Engineer: The target is a glutaredoxin domain-containing protein from Chlorellaceae.

Target sequence: MGLGASRLTPEAMSAAKQLVDSTISGNKVVIFSKTYCPYCVKGKRALEKFLPKSKITAIELDGRNDGAAIQDYLLELTGGRSVPRVFIDGQFIGGGDDTDALARNGKLEVMLRNAGVL

Starting nanobody, numbered sequentially along the chain: QVQLQESGGGLVQAGGSLRLSCAASGRTSSINASGWFRQAPGKEREFVAAILLRNGKTYDADSVKGRFAISRDNAKNTVYLQMNSLKPEDTAVYYCAASSARVLSPVDSFYKYWGQGTQVTVSS

Co-folded model of the target and the binder:
């Protein structure tokens, strides 16, 4: 049992890795998120300044039984377990505050244009 | 902890080539991603290219795509930037950067370790 001791099985981690890696590679704009999280709302709003919701792939971890495994893998991948974790064209751009800052300074629009979604 | 030292900069004529090197020393096992940024006088620092050290996956800025290539030699703890078809607008101080994360990023605040920079000047 990987849940009771705050540790997940190697199989759960491998499945989380596959899900995250395939989502990031298969979609131009990805946000790993929780529906109630204010920083996730901030990150989504920053992206939505430039994109319709239909071009943003949001994976809501609070409704998933594998949510903790996904967060553990995101910690390994990005150095942070917190949500949101935002990716453009397979590249990590940060959390909600980072995404908002990139929107305000003009760099987010450039990243989206380079990814071909603008 | 980790020290990065760039070399290979200099003066080159437009259309020419240059190869930059970034040698890492110290606790190099803690770095997993490395990249190049550049800053021209009076401009913001901009992303050039990045590489994952484990598998060699790369990401290049559109402004240099097809002209510059990042590569690595893990045995030498060294990352390279091959710069071809150089233009005067490539004139800048080039910085090597590194991160412990296992993902690429074009965002400079993502990188923890930085070199001192090497000047590249492209004359017309």
């Amino acid at each position: 049992m990987g849940l009771g001791a705050s540790r997940l099985t190697p199989e759960a981690m491998s499945a989380a890795k596959q899900l995250v890696d395939s989502t990031i590679s298969g979609n131009k704009v990805v946000i790993f998120s929780k529906t109630y999280c204010p920083y996730c709302v901030k990150g989504k709003r920053a992206l939505e300044k430039f994109l319709p919701k239909s071009k943003i792939t949001a994976i809501e971890l609070d409704g998933r039984n594998d949510g903790a495994a996904i967060q553990d893998y995101l910690l390994e991948l990005t150095g942070g377990r917190s949500v949101p974790r935002v990716f453009i064209d397979g590249q990590f751009i940060g959390g909600g505050d980072d995404t908002d800052a990139l929107a305000r300074n003009g760099k987010l629009e450039v990243m989206l244009r380079n990814a071909g979604v603008l | 902890q980790v020290q990065l030292q760039e070399s290979g900069g200099g003066l080159v004529q437009a259309g020419g080539s240059l190869r930059l090197s970034c040698a890492a020393s110290g606790r190099t096992s803690s770095i997993n991603a490395s990249g190049w940024f550049r800053q021209a006088p009076g401009k913001e620092r901009e992303f050039v290219a990045a590489i994952l050290l484990r598998n060699g996956k790369t990401y290049d800025a559109d402004s240099v795509k097809g002209r510059f290539a990042i590569s690595r030699d893990n045995a030498k703890n060294t990352v390279y930037l091959q710069m071809n078809s150089l233009k005067p607008e490539d004139t800048a101080v080039y910085y090597c950067a590194a991160s412990s994360a296992r993902v690429l990023s074009p965002v400079d605040s993502f990188y923890k370790y930085w070199g001192q920079g090497t000047q590249v000047t492209v004359s017309s």

Analyst: Every structure and every effect on binding discussed here is predicted by computation, not measured.

Engineer: The first trial is V103L, in the binder's CDR3 loop. Val103 rests against the target's Leu77, Thr78 and Phe92. What does leucine do there?

Analyst: It is predicted to impair binding severely, and the variant has no reliable placement on the target. Leucine is also hydrophobic, but it is longer and branches farther from the backbone, so this spot probably depends on valine's shape.

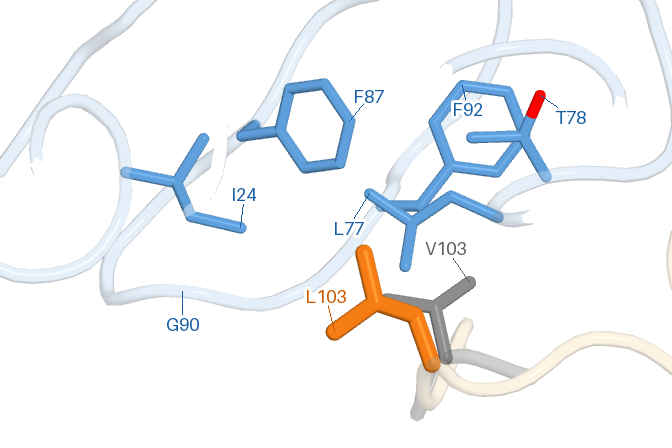
V103L near target Leu77, Thr78 and Phe92, with the old side chain gray, the new one orange and target residues blue. Dashes in these pictures mark polar contacts in a single prediction; a bond that most other predictions lack is treated as absent in the text.

Engineer: What about P106K? This CDR3 proline lies against the target's Gln91.

Analyst: Binding is predicted to be greatly impaired, with no trustworthy bound structure. Proline restricts the backbone, and a flexible, charged lysine may let the loop lose its shape.

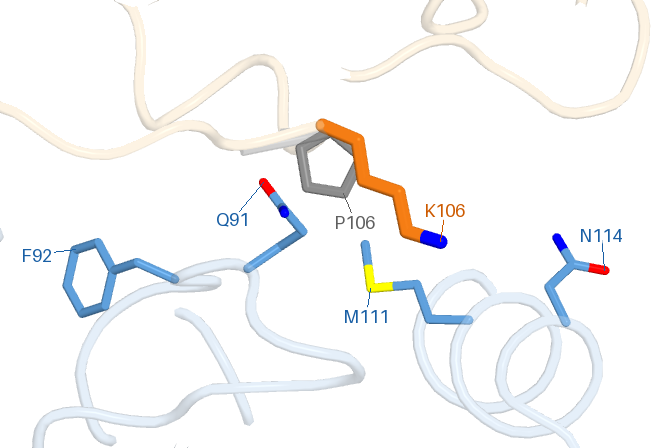
P106K beside target Gln91, Phe92, Met111 and Asn114.

Engineer: Ser105, in CDR3, hydrogen-bonds to the backbone of target Phe92. How does S105T fare?

Analyst: This mutation is predicted to improve binding, so it joins the best design so far. Threonine makes the same hydrogen bond, and the contacts alone don't explain the gain. Its extra methyl group creates a branch at the beta carbon, next to the backbone, which may steady the loop.

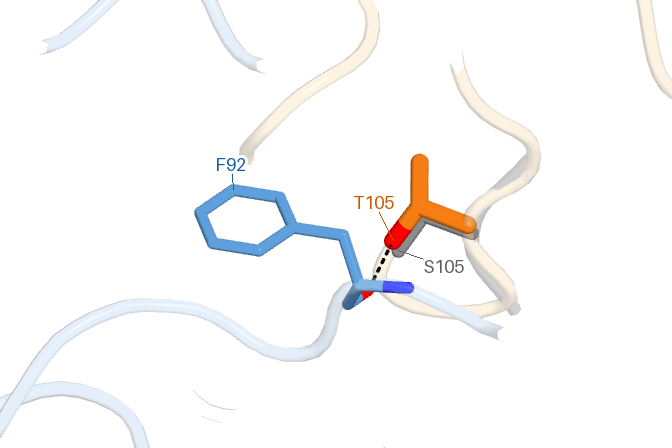
S105T next to target Phe92.

Engineer: With Thr105 in place, Phe110 in CDR3 touches the target's Phe92, Gly94 and Asp98. What happens with F110Y?

Analyst: It is predicted to impair binding, so phenylalanine stays. Tyrosine keeps those contacts and adds a hydrogen bond to Asp98, while binder Asp62 gains one to target Asn114. However, binder Tyr59 loses its bond to target Asp89, and binder Pro106 leaves target Gln91. Accommodating the hydroxyl may shift the binder at a cost the new bonds don't repay.

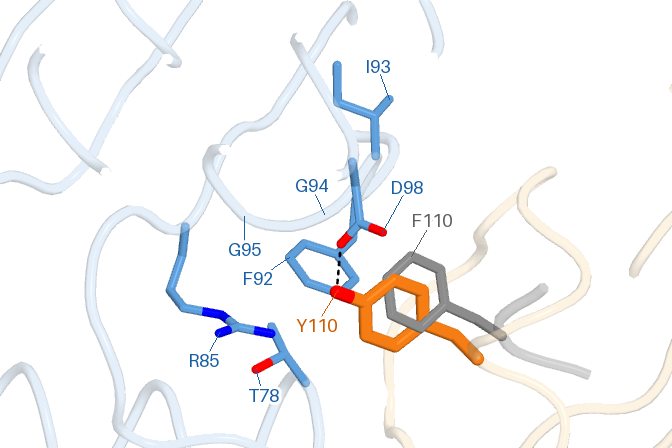
F110Y among target Phe92, Gly94 and Asp98.

Engineer: In the best design so far, Pro106 contacts target Gln91 and Met111. What does P106H give?

Analyst: Histidine is predicted to impair binding sharply, and no dependable complex emerges. With lysine faring similarly, the likely need is for proline's compact ring or its hold on the backbone.

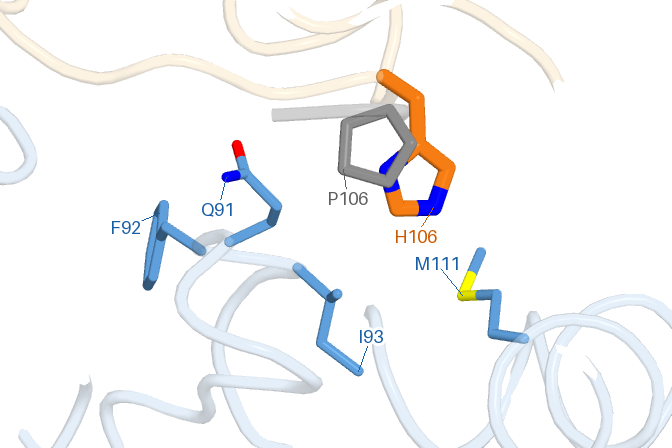
P106H with target Gln91, Ile93 and Met111.

Engineer: F110V replaces the binder ring that meets target Phe92, Gly94 and Asp98 with a small branched side chain. What is the result?

Analyst: A large predicted impairment of binding. Of those three, valine reaches only Phe92. Binder Ser109 picks up a hydrogen bond to Asp98, but binder Tyr59, Asp62 and Val103 lose their respective contacts with target Asp89, Asn114 and Thr78. Valine seems too small to cover this surface and keep the binder seated.

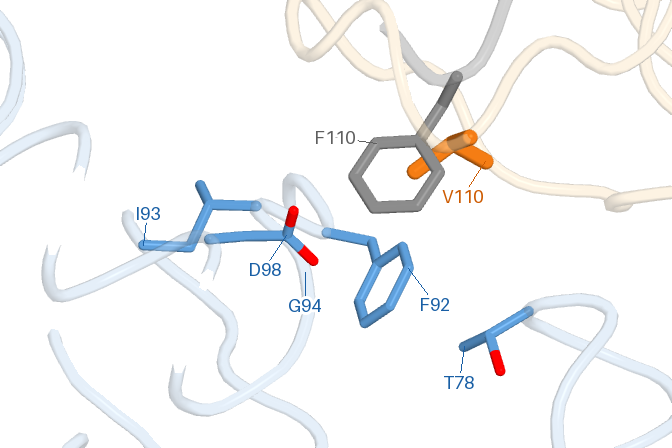
F110V facing target Phe92, Gly94 and Asp98.

Engineer: Arg102 in CDR3 lies against target Glu76 and forms a salt bridge with it, while its backbone hydrogen-bonds to that of target Leu77. How about R102F?

Analyst: The mutation is predicted to impair binding heavily, leaving the binder's position uncertain. Phenylalanine cannot pair with the glutamate's charge, and its rigid ring probably suits this polar spot poorly.

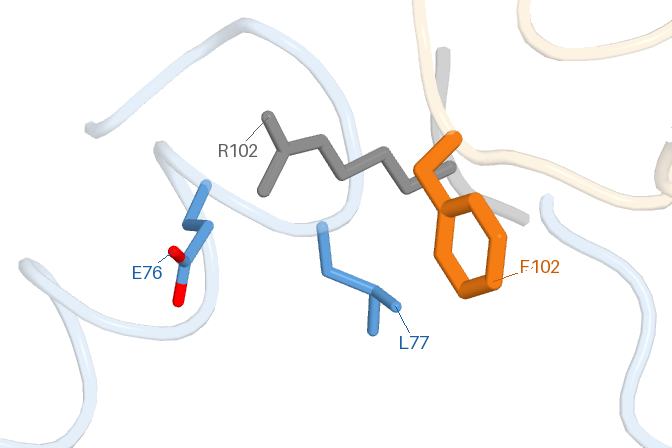
R102F laid onto the earlier design's pose, beside target Glu76 and Leu77.

Engineer: F110W puts a larger aromatic group where binder Phe110 meets target Phe92, Gly94 and Asp98. What follows?

Analyst: Tryptophan is predicted to impair binding greatly. No credible binding arrangement is found, perhaps because the double ring is too bulky. Taken with tyrosine and valine, this suggests a site closely matched to a plain phenyl ring.

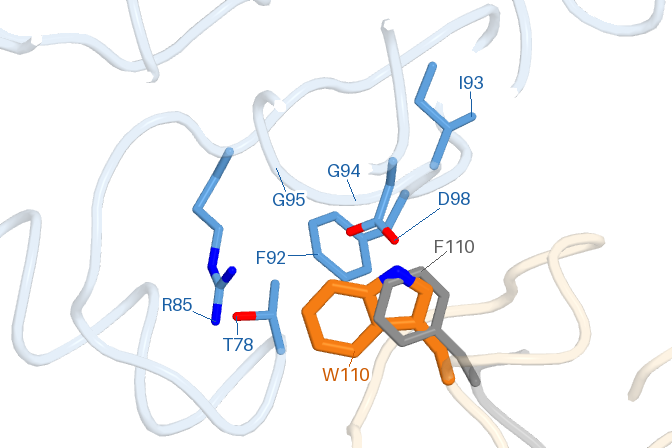
F110W near target Arg85, Phe92, Gly94 and Asp98.

Engineer: Val107 in CDR3 sits against target Ile93. What does V107Y do?

Analyst: Predicted binding is severely impaired, and the new contacts can't be established. Valine makes a compact hydrophobic contact with the isoleucine, and there may be no room for a long aromatic side chain.

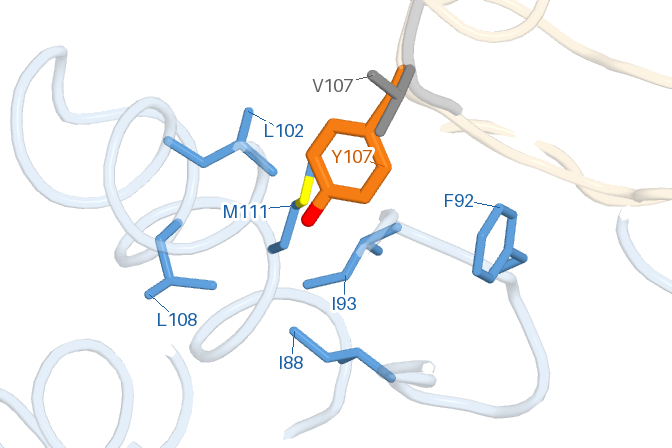
V107Y overlaid on the earlier design's pose, with target Ile93, Leu102 and Met111.

Engineer: Leu104 in CDR3 meets target Phe92 through a hydrogen bond between their backbones. And L104V?

Analyst: It is predicted to impair binding drastically, with no well-defined complex. Valine has the same backbone groups, so the contacts offer no direct explanation. Possibly its beta branch disturbs the local conformation, or its shorter side chain supports the loop less well.

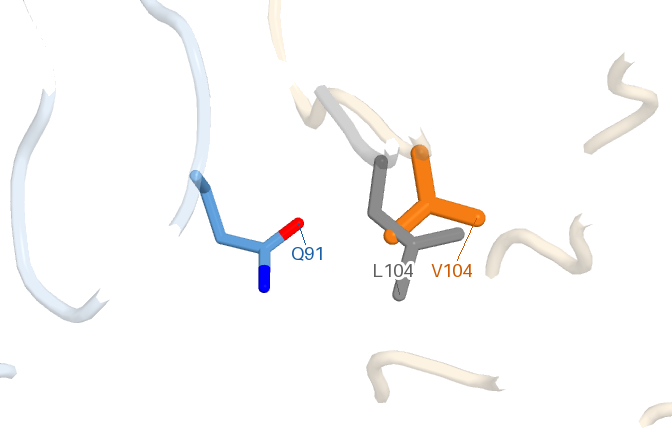
L104V beside target Gln91.

Engineer: Over in CDR2, Tyr59 hydrogen-bonds to target Asp89 and leans on target Gln91. How does Y59Q compare?

Analyst: Glutamine is predicted to impair binding. It stays against Gln91 and hydrogen-bonds to it in place of Asp89. Binder Asp62 gains a bond to target Asn114, while binder Pro106 loses contact with Gln91. One possibility is that engaging Gln91 this way disturbs its fit against CDR3.

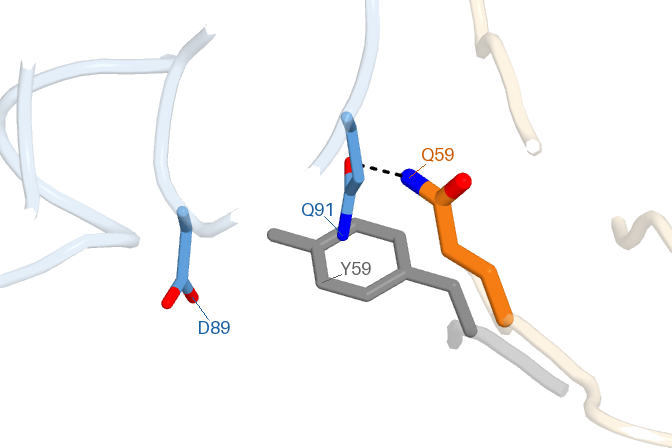
Y59Q with target Asp89 and Gln91.

Engineer: T105N changes the binder threonine that hydrogen-bonds to the backbone of target Phe92. What is the prediction?

Analyst: Binding is predicted to be strongly impaired, and the binder can't be placed with any certainty. Serine and threonine both hold a hydroxyl close to the backbone. Asparagine's amide extends farther and probably has the wrong geometry for that bond.

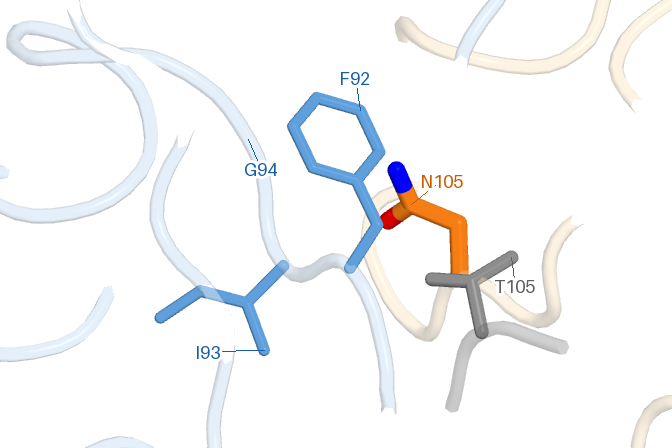
T105N alongside target Phe92, Ile93 and Gly94.

Engineer: Y59G removes the binder side chain that bonds to target Asp89 and touches target Gln91. How does that trial turn out?

Analyst: It is predicted to improve binding, and the best design so far now carries Y59G with S105T. Glycine only grazes Gln91, the Asp89 bond is gone, and binder Val103 no longer touches target Thr78. Those losses don't explain a gain, though they suggest the Asp89 bond is dispensable. Removing the side chain might leave CDR3 more room to settle.

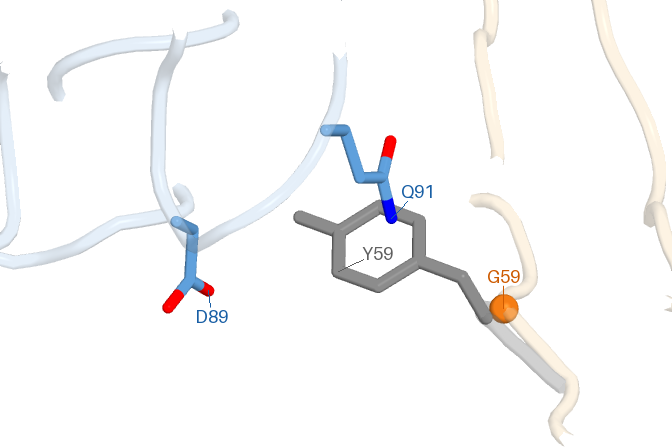
Y59G near target Asp89 and Gln91.

Engineer: Binder Val103 now contacts target Leu77 and Phe92. What comes of V103P?

Analyst: Proline is predicted to impair binding severely, and no convincing bound structure results. The binder residues on either side both make backbone hydrogen bonds to the target, and a proline between them could bend that stretch out of alignment.

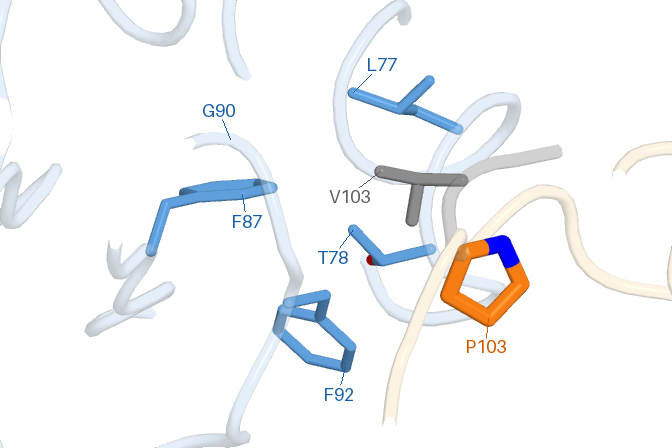
V103P placed on the earlier design's pose, near target Leu77, Phe87 and Phe92.

Engineer: Ala101 in CDR3 touches target Thr78. What about A101L?

Analyst: Leucine is predicted to improve binding, and it is carried forward with Gly59 and Thr105. It keeps the Thr78 contact and also reaches target Phe92. The longer side chain probably covers hydrophobic surface that alanine leaves open.

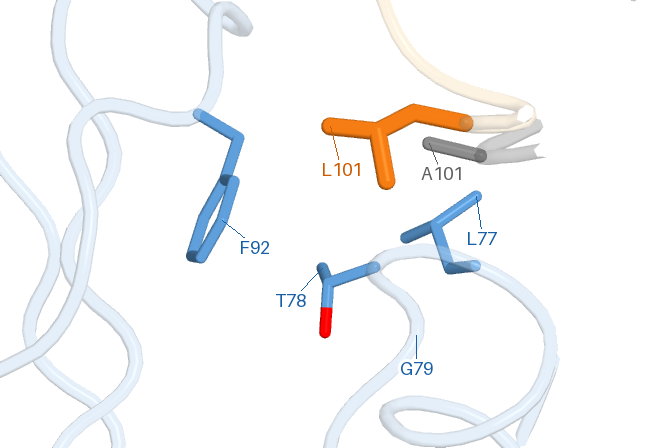
A101L with target Leu77, Thr78, Gly79 and Phe92.

Engineer: Binder Leu104 still pairs its backbone with that of target Phe92. What does L104M change?

Analyst: Predicted binding is essentially unchanged, so leucine is retained. Methionine preserves the backbone hydrogen bond. Like leucine, it is longer than valine and unbranched at the beta carbon, which may be why it is tolerated.

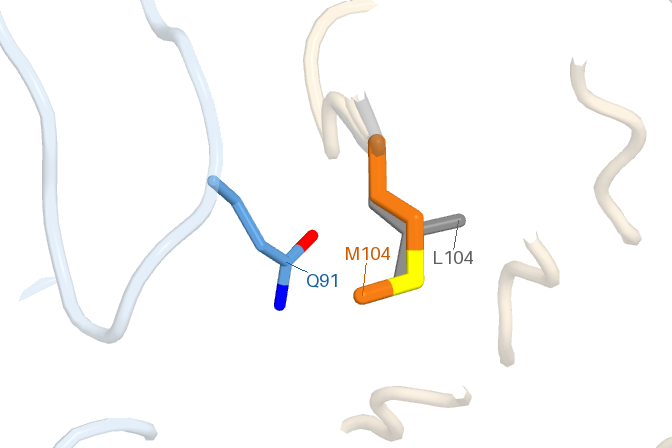
L104M next to target Gln91.

Engineer: V107S puts a small polar residue where binder Val107 meets target Ile93. How does it do?

Analyst: Serine is predicted to impair binding, so valine stays. It loses Ile93 and only brushes target Met111. Considered with tyrosine, this suggests the position needs a hydrophobic side chain of modest size.

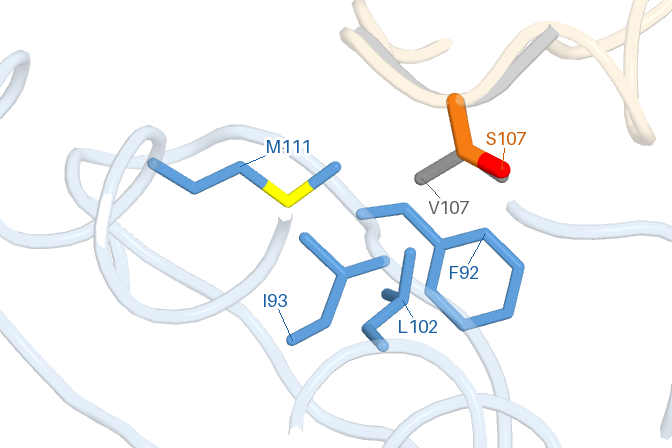
V107S among target Ile93, Leu102 and Met111.

Engineer: Which design is best overall?

Analyst: The one combining Y59G, A101L and S105T. Together they are predicted to improve binding greatly over the starting nanobody, and the interface is modelled with confidence.

Its sequence is: QVQLQESGGGLVQAGGSLRLSCAASGRTSSINASGWFRQAPGKEREFVAAILLRNGKTGDADSVKGRFAISRDNAKNTVYLQMNSLKPEDTAVYYCAASSLRVLTPVDSFYKYWGQGTQVTVSS

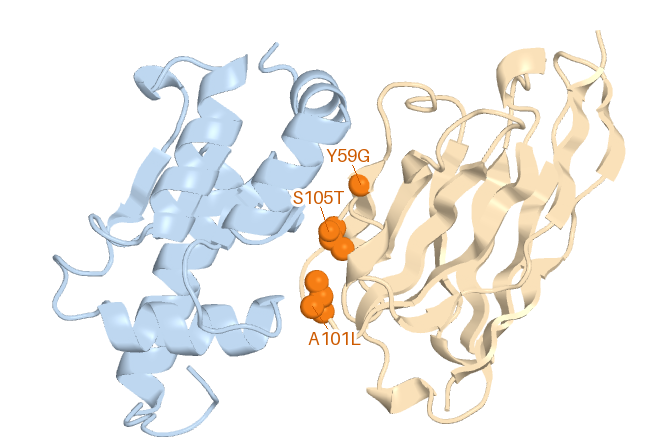
The whole final complex, with the target pale blue, the binder pale orange and the changes Y59G, A101L and S105T as orange spheres.

Engineer: So what does this target want from a binder?

Analyst: The predictions favor a CDR3 that combines backbone hydrogen bonds with closely fitted hydrophobic contacts around target Phe92. Binder Arg102 pairs its backbone with target Leu77 and lies beside target Glu76, although the final model lacks the earlier salt bridge. Binder positions 104 and 105 bond to the Phe92 backbone, with leucine or methionine suiting 104 and a small hydroxyl residue, preferably threonine, suiting 105.

Around those bonds, the favored binder residues are leucine at 101 to span target Thr78 and Phe92, valine at 103 against Leu77 and Phe92, proline at 106 by Gln91, Ile93 and Met111, valine at 107 on Ile93, and phenylalanine at 110 over Phe92, Ile93 and Gly94. In CDR2, glycine at 59 is preferred to tyrosine or glutamine.

The predictions argue against leucine or proline at 103, valine at 104, asparagine at 105, phenylalanine at 102, lysine or histidine at 106, and changes in size or polarity at 107 and 110. Even a conservative swap can carry a large predicted cost in this loop, and an added hydrogen bond need not help when neighboring contacts are lost.